Interviewer: The target is a cytotoxic translational repressor, the toxin of a toxin-antitoxin system, from Methanomicrobiales. The site mixes greasy helix surface with acidic and basic side chains, next to a strand whose backbone can also form hydrogen bonds. How does a nanobody cover the greasy parts without stranding charges or leaving polar groups unpaired? These are the two chains we start from.
Target sequence: MPYTVIWTEKALKNLKKLPRETAARIVAAVERTRANPLDHLHPLRGSPYFKLRVGNYRVILDLRKKAMIVYVIKVGKRENVYDRI
Starting nanobody: EVQLVESGGGLVEAGGSLRLSCVASGLTLSKATMAWFRQVPGQEREFVSHISPILDRTYYADSVKGRFTISRDNAKNAMYLQMNELKPDDTAVYYCAAVKAYLTENVPESFFDFWGQGTQVTVSS

Predicted complex (target, then binder):
């Protein structure tokens, strides 16, 4: 059973600032992780969060294994997405 | 208080069309995933379609793809289901449903927090 993906309001705001084609690629990449999130997501050191690389962008995610939910926390370029994590 | 009110149901001949509406109060539809479900008495509710606030992506059950179109009018805080080429098998009570969480895929019925009262669609052969 694949995980349910839930996008937070912050992540949605991040996505809306991007060109539509870029946003679509990021959404598609996140959707591809649903069946096996641990195969695609990399843990962030010192945090309960995970990351997914999409070109020059990074997606920060909270994986809730018991509930089978992946929360998308924020999206940003690699050089600044980790600020204030 | 959140209210969802469906309208537009009725009796139609097979091959005909109907347009369902769902108007919301107490909830801003542009920030919600909105869905249509349908139910035949004695059966479980069946997913029909939903529209996500993420890129306004739409999703359809296989049984309605190509015949039904979901849409949203943010100015009217309303969601619509255009149903074309109706078949007797489309006969059901249609429910509008909503959830504040931003979702991009087919969402289990149990995730929807708000439901309308339903509108009957009857397709005669």
């Amino acid at each position: 059973m694949p995980y349910t993906v839930i996008w937070t309001e912050k992540a949605l705001k991040n996505l809306k600032k991007l060109p539509r084609e870029t946003a679509a690629r990021i959404v598609a990449a996140v959707e591809r992780t649903r069946a096996n999130p641990l195969d695609h997501l990399h843990p962030l050191r010192g945090s309960p969060y995970f990351k997914l690389r999409v070109g020059n962008y990074r997606v920060i995610l909270d994986l809730r294994k018991k509930a089978m939910i992946v929360y998308v926390i924020k999206v940003g370029k690699r050089e600044n997405v980790y600020d204030r994590i | 208080e959140v209210q969802l009110v469906e309208s537009g149901g009725g009796l139609v001949e097979a091959g005909g069309s109907l347009r369902l509406s769902c108007v919301a109060s107490g909830l801003t539809l542009s920030k919600a995933t909105m869905a249509w479900f349908r139910q035949v008495p004695g059966q479980e509710r069946e997913f029909v379609s939903h529209i996500s606030p993420i890129l306004d992506r739409t999703y359809y059950a296989d049984s309605v793809k190509g015949r039904f179109t979901i849409s949203r009018d943010n100015a009217k805080n309303a969601m619509y289901l255009q149903m074309n080429e109706l078949k007797p098998d489309d006969t059901a009570v249609y429910y509008c449903a909503a959830v504040k969480a931003y979702l991009t895929e087919n969402v289990p019925e149990s995730f929807f927090d708000f439901w309308g009262q339903g509108t009957q669609v009857t397709v005669s052969s």

Designer: Two loops of the nanobody do the work, CDR2 and CDR3, and I number residues sequentially along each chain, not by an antibody scheme. Nobody has measured binding here; every structure and effect I describe is a structure prediction model's output. In the starting model, CDR2 lies over target helix residues such as L12, A23, A24 and V27, while CDR3 runs along the strand from T4 to W7 and reaches E31.

Interviewer: Take CDR2 first, with I54->S and L55->N together. What do the old residues do?

Designer: I54 rests against the target's W7 and L12. L55 covers A23 and A24, and its backbone hydrogen-bonds to R20. The double variant is a poorer predicted binder, so both changes are dropped. The model no longer places either residue reliably at the site. A likely reason is that both changes set polar side chains against a nonpolar surface.

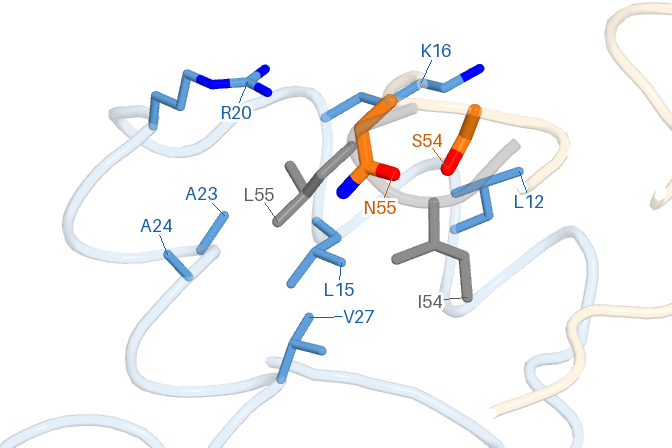
Close-up of I54->S and L55->N laid onto the earlier design's pose, with the old side chains gray, the new ones orange and target residues including L12, R20, A23, A24 and V27 blue. Dashes in these pictures mark polar contacts in a single prediction; the text goes by what most predictions agree on, which may be fewer bonds.

Interviewer: And a gentler change at the same place, I54->V alone?

Designer: The isoleucine's partners are again W7 and L12. This variant is predicted to strengthen binding, and V54 is carried forward in the best design so far. V54 touches the same two residues, so the contacts don't explain the gain. Perhaps the slightly smaller side chain simply fits more easily.

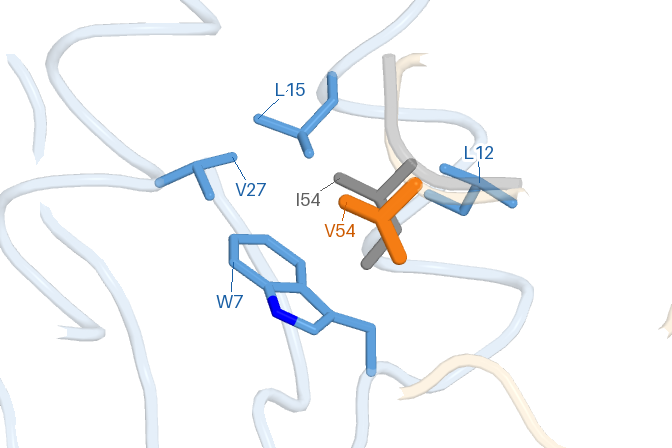
Close-up of I54->V near the target's W7, L12, L15 and V27.

Interviewer: Now CDR3, with Y102->D and T104->R. What is at stake?

Designer: Y102 lies against W7, T8, E9 and L12, and its backbone pairs with the backbone of W7. T104 hydrogen-bonds to E31. The variant is expected to be a much weaker binder and is set aside. Neither new residue gets a dependable position. Aspartate brings a negative charge towards E9 and gives up nonpolar contact, which may be the trouble. Arginine could in principle attract E31, but the pair was not separated.

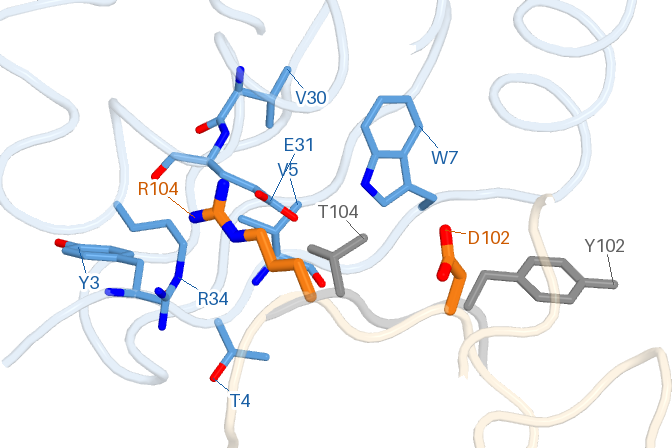
Close-up of Y102->D and T104->R laid onto the earlier design's pose, near the target's W7, E31 and R34.

Interviewer: What about T104->V with E105->R, where a negative charge becomes a positive one?

Designer: T104 has that hydrogen bond to E31, while E105 sits close to E31 with the same charge. Predicted binding is essentially unchanged, so the best design so far stays as it is. V104 now leans on V27 and E31, and the backbone of R105 hydrogen-bonds to R34. The new contacts may roughly offset the lost hydrogen bond.

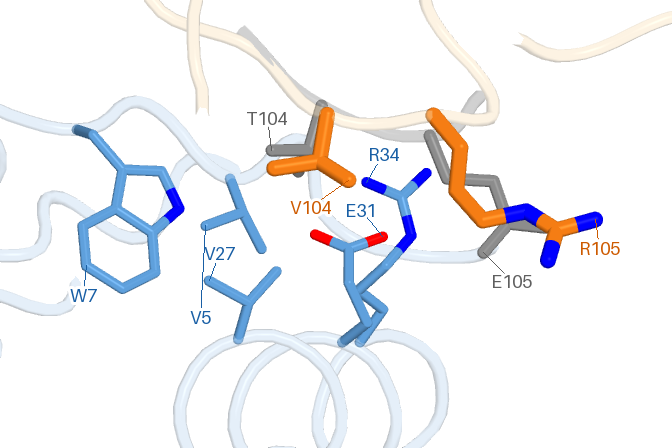
Close-up of T104->V and E105->R near the target's V27, E31 and R34.

Interviewer: L103->W is a single change to a much larger side chain. What does the leucine touch?

Designer: Only I6 on the target's strand. The tryptophan is expected to hurt binding badly, and L103 is kept. The model finds no reliable placement for W103. Its bulk may be more than this spot can take.

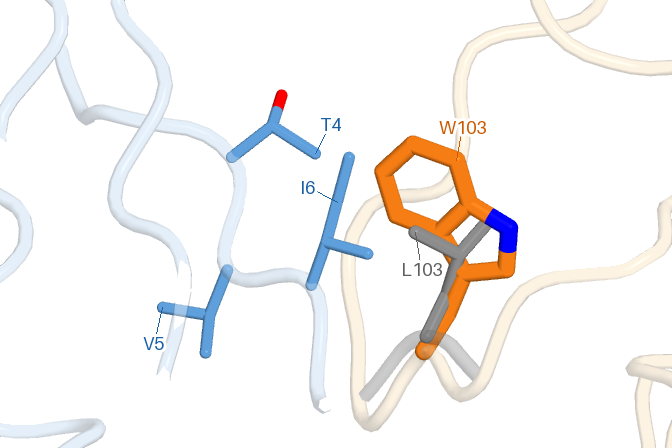
Close-up of L103->W beside the target's T4, V5 and I6.

Interviewer: Then a conservative-looking pair, R57->K in CDR2 and F111->L in CDR3.

Designer: R57 rests on V27 and forms a salt bridge with E31. F111 covers T4 and I69. Despite the mild chemistry, this is a far poorer predicted binder, and neither change is kept. Both new residues lose a dependable position. Lysine keeps the positive charge, so charge alone doesn't account for the result. Leucine offers less surface than phenylalanine, but the blame can't be assigned within the pair.

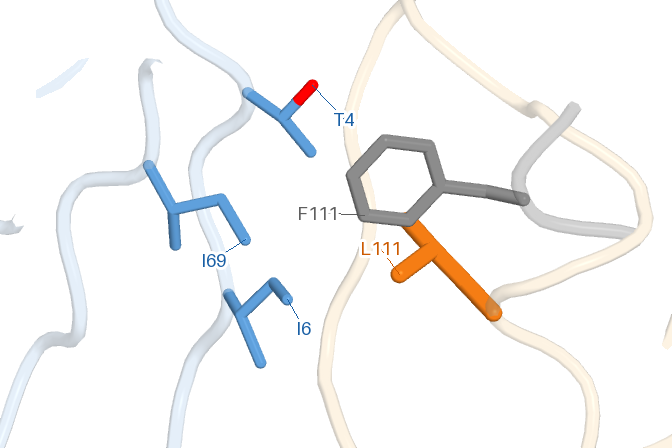
Close-up of F111->L near the target's T4, I6 and I69.

Interviewer: Back to position 103, this time L103->F, together with V99->S.

Designer: L103 still touches I6, and V99 has no steady contact with the target. The variant is predicted to strengthen binding by a large margin, so S99 and F103 join V54 in the best design so far. The contacts hardly explain it: F103 only grazes V5 and W7, S99 touches nothing steadily, and E105 now rests against E31. An aromatic ring may suit this strand, but the two changes came together.

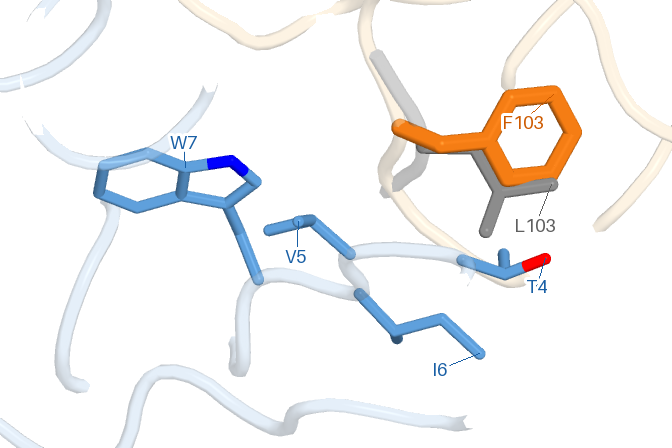
Close-up of L103->F near the target's T4, V5, I6 and W7.

Interviewer: How about R57->S with F111->Y?

Designer: In the current model R57 has its salt bridge with E31, and F111 covers T4, I6 and I69. The variant comes out about level, so neither change is adopted. S57 has no steady contact, and Y111 keeps only T4. Meanwhile the side chain of E105 leaves E31 and hydrogen-bonds to the backbone of V5, which may compensate in part.

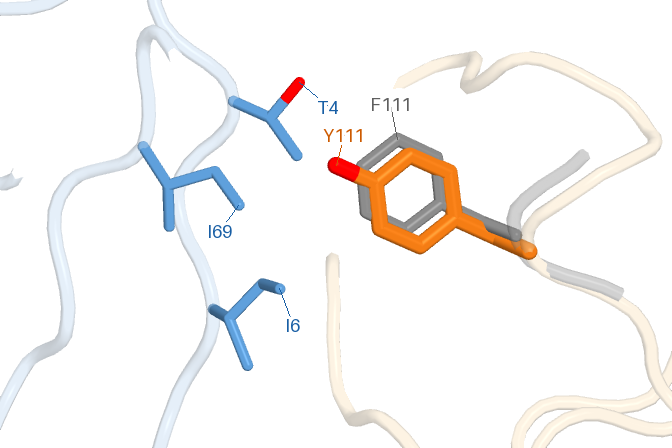
Close-up of F111->Y near the target's T4, I6 and I69.

Interviewer: F103->Y adds just a hydroxyl group, and T104->I comes with it. What are they replacing?

Designer: F103 has its light touch on V5 and W7, and T104 its hydrogen bond to E31. The pair is expected to be a much weaker binder, so F103 and T104 stay. Y103 actually gains contact with T4 and I6, and I104 rests on V27. Against that, E105 leaves E31 and F111 leaves I6. The lost hydrogen bond can't be the whole story, because V104 gave it up without a clear penalty. The cause stays open.

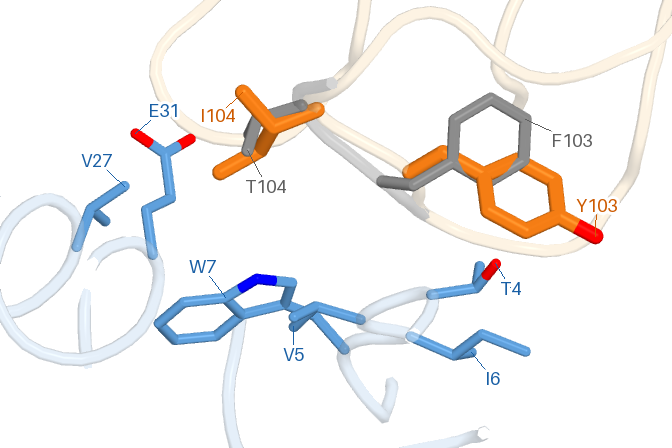
Close-up of F103->Y and T104->I near the target's T4, I6, V27 and E31.

Interviewer: Two larger changes in CDR2, then: L55->W and R57->L.

Designer: L55 covers A23, A24 and V27, with its backbone bonded to R20. R57 holds the salt bridge to E31. Binding is predicted to weaken greatly, and both changes are rejected. Neither residue is placed with any confidence. Tryptophan may be too bulky over two small alanines, though the lost arginine could also contribute.

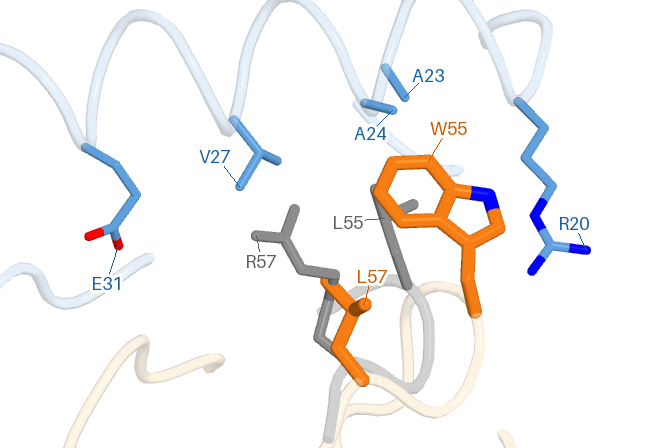
Close-up of L55->W and R57->L near the target's R20, A23, A24, V27 and E31.

Interviewer: What do P53->S and E105->N replace?

Designer: P53 makes slight contact with L12. E105 lies against E31 and R34, repelled by the first and salt-bridged to the second. This variant is a far poorer predicted binder, and the best design so far is unchanged. N105 keeps contact with R34 but not the salt bridge, and S53 touches nothing steadily. Yet F103 gains T4 and I6, and T104 gains a hydrogen bond to W7. The contacts don't account for so large a drop.

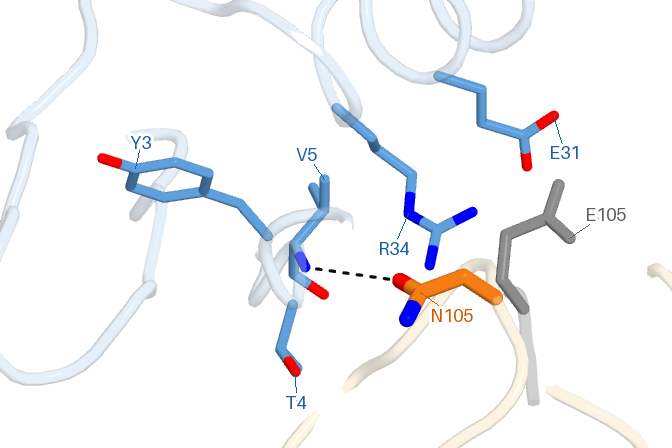
Close-up of E105->N near the target's V5, E31 and R34.

Interviewer: Let's turn to A101->R and F112->I.

Designer: A101 touches I6, while F112 has no steady target contact. Together they make a better predicted binder, so R101 and I112 are carried forward. R101 still lies against I6, and F103 now reaches T4 and I6, with T104 against W7. The salt bridge from R57 to E31 and the contact of F111 with T4 are lost. The fuller strand contact may help, but the previous variant had the same F103 contacts and fared badly, so they aren't sufficient.

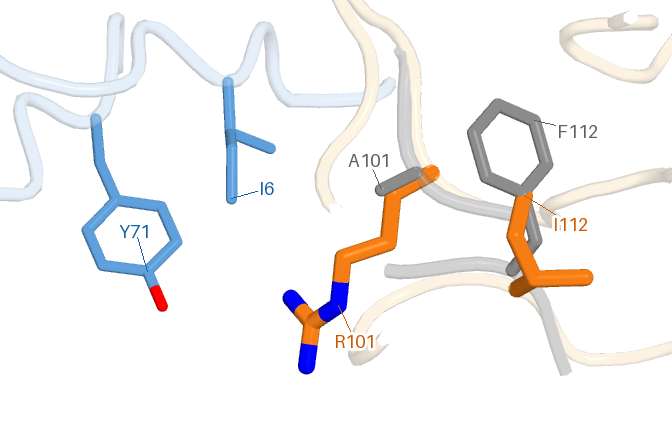
Close-up of A101->R and F112->I near the target's I6 and Y71.

Interviewer: Position 102 again, with Y102->R, and R57->S alongside.

Designer: Y102 spans W7, T8, E9 and L12 and keeps its backbone pairing with W7. R57 rests on V27. The variant is expected to be a weaker binder and goes no further. On paper R102 looks good: it keeps those contacts and adds a side-chain hydrogen bond to the backbone of W7. S57 loses V27, and contact with L12 passes from V54 to P53. One possible cost is placing a charged group against nonpolar W7 and L12.

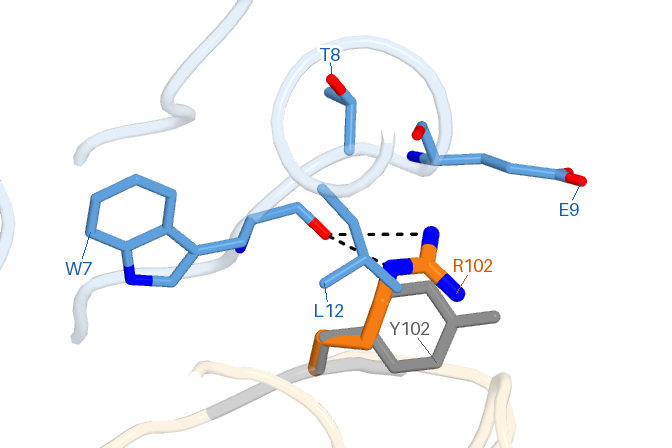
Close-up of Y102->R near the target's W7, T8, E9 and L12.

Interviewer: R101->N tests the new arginine by itself. What happens?

Designer: R101 lies against I6. Asparagine is predicted to weaken binding, so the arginine remains. N101 still touches I6, but P108 elsewhere in CDR3 loses T4. Asparagine is shorter and has less nonpolar surface to offer isoleucine, which may matter.

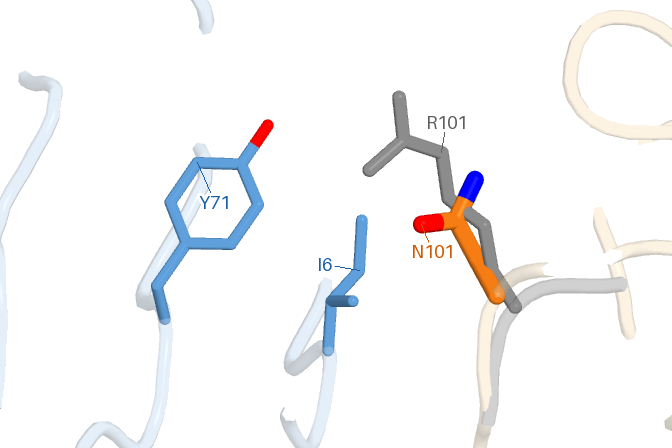
Close-up of R101->N near the target's I6 and Y71.

Interviewer: And F103->V, also alone?

Designer: F103 now covers T4 and I6. Valine is a poorer predicted binder, and F103 stays. V103 makes only glancing contact with T4, V5 and I6. F111 picks up T4, but T104 loses W7 and V27. The smaller side chain probably covers too little of the strand.

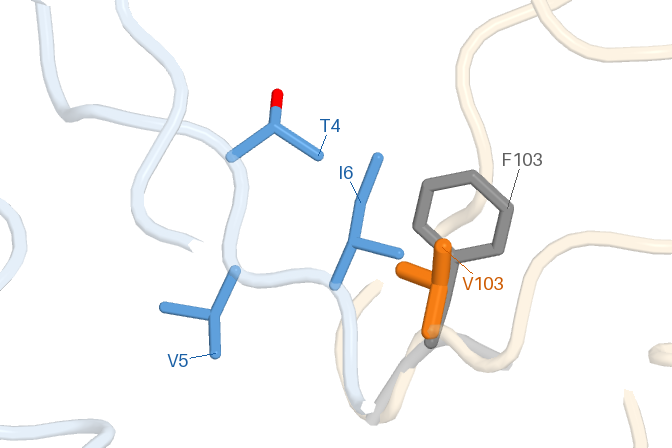
Close-up of F103->V near the target's T4, V5 and I6.

Interviewer: Now R57->L and E105->G, which remove two charges at once.

Designer: R57 rests on V27. E105 sits beside E31 and R34, with like charge towards one and a salt bridge to the other. The variant is expected to help, and L57 and G105 enter the best design so far. L57 keeps V27, G105 makes a backbone hydrogen bond to E31, and T104 pairs backbone to backbone with V5 while leaving V27. Relief from the repulsion at E31 may contribute. It can't be enough alone, since N105 also removed that charge and did badly alongside S53.

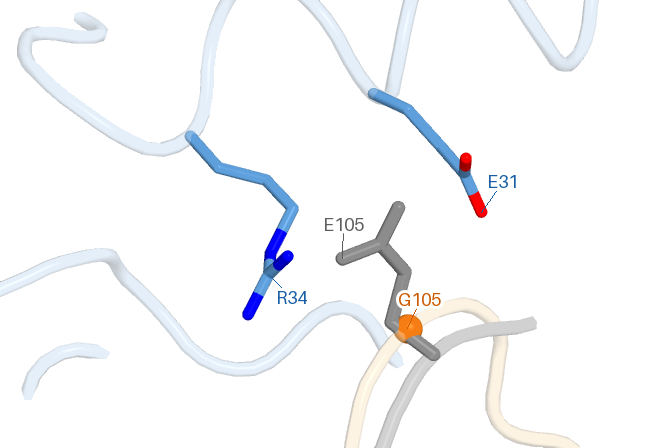
Close-up of E105->G near the target's E31 and R34.

Interviewer: Y102->L strips the tyrosine down to a plain greasy side chain. What is the effect?

Designer: Y102 touches W7, E9 and L12 and has the backbone pairing with W7. The prediction barely moves, so the tyrosine is retained. L102 reproduces every one of those contacts. That suggests nonpolar bulk matters here more than the ring or its hydroxyl.

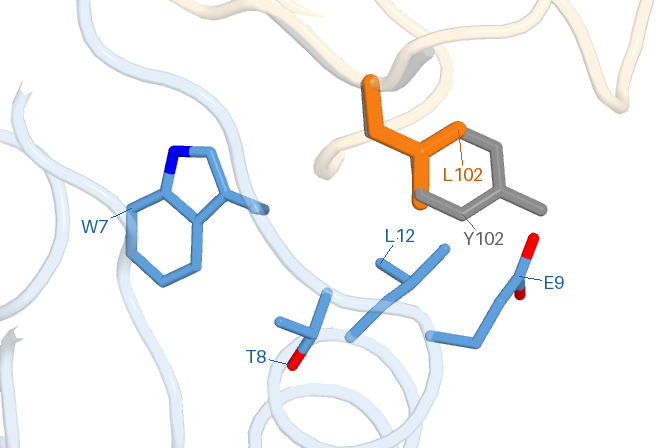
Close-up of Y102->L near the target's W7, T8, E9 and L12.

Interviewer: Consider Y59->R with F103->N.

Designer: Y59, in CDR2, hydrogen-bonds to E31 and lies against it. F103 covers T4 and I6. The pair is predicted to weaken binding and is not adopted. R59 finds no steady partner, despite its charge being opposite to that of E31. N103 only skims T4, V5 and I6; F111 gains T4 as P108 loses it. Polar asparagine is probably a poor cover for I6, but R59 may share the blame.

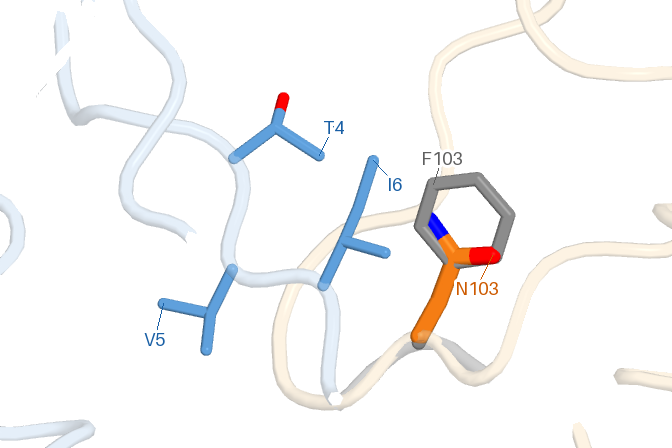
Close-up of F103->N near the target's T4, V5 and I6.

Interviewer: And Y59->V with T104->Y?

Designer: Y59 has the same two interactions with E31. T104 is busy: it pairs with the backbone of V5, hydrogen-bonds to W7 and E31, and touches both of those residues. This is a much poorer predicted binder, so Y59 and T104 remain. V59 has no steady contact. Y104 rests on V27 and E31 but makes none of the threonine's hydrogen bonds, and contact with V27 also shifts from L57 to V54. Lost polar pairing is a reasonable suspect, though the changes aren't separated.

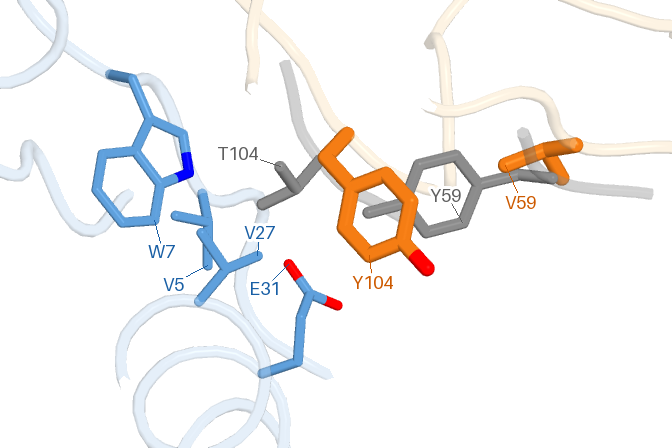
Close-up of Y59->V and T104->Y near the target's V5, W7, V27 and E31.

Interviewer: Where does that leave the overall best design?

Designer: It is the variant that brought in L57 and G105, on top of V54, S99, R101, F103 and I112.
Final nanobody: EVQLVESGGGLVEAGGSLRLSCVASGLTLSKATMAWFRQVPGQEREFVSHISPVLDLTYYADSVKGRFTISRDNAKNAMYLQMNELKPDDTAVYYCAASKRYFTGNVPESFIDFWGQGTQVTVSS
It is expected to be a much stronger binder than the starting design, and the model is confident about its interface. Whether it binds in reality is unknown.

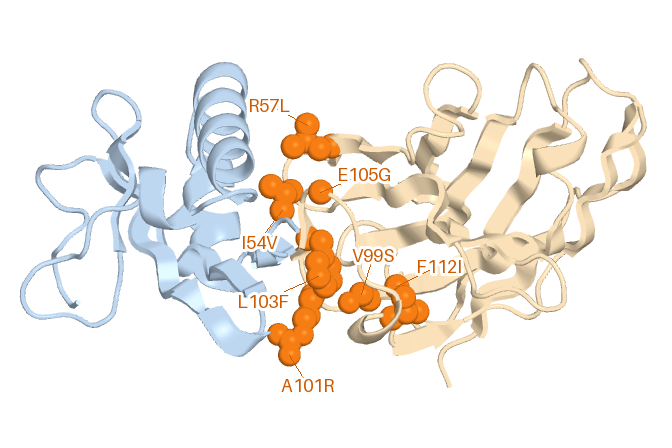
The whole final complex, with the target pale blue, the nanobody pale orange and the side chains that differ from the start shown as orange spheres.

Interviewer: So what does this target want from a binder?

Designer: In CDR2, the predictions favor modest nonpolar side chains over the helix. Valine at 54 suits W7 and L12, and leucine at 55 suits A23, A24 and V27; the polar pair S54 and N55 did poorly, and W55 failed in company with L57. Position 57 is more forgiving. Leucine there is part of the best design, and serine came out level in one pair and poorer in another. Tyrosine at 59 looks worth keeping for E31, though both of its replacements were tested with a second change.

In CDR3, the strand is the prize. Position 103 favors phenylalanine against T4 and I6: valine and tryptophan each do worse alone, and tyrosine and asparagine did worse in pairs. Position 102 wants nonpolar bulk against W7 and L12, from tyrosine or leucine, and the variants with aspartate or arginine there fared worse. At 101, arginine beats asparagine beside I6.

Near E31, threonine at 104 is the safest choice, offering hydrogen bonds from a small side chain, although valine passed once in a pair. Glycine at 105 belongs to the best design, but its own share of the gain is unproven. At 111, phenylalanine covers I6 and I69; tyrosine was tolerated in one pair, and leucine appeared in a failed one.

What the predictions advise against is polar or charged groups facing the greasy patches, and oversized rings where the fit is close. They also warn against judging by contact counts, since several variants gained contacts and still came out worse.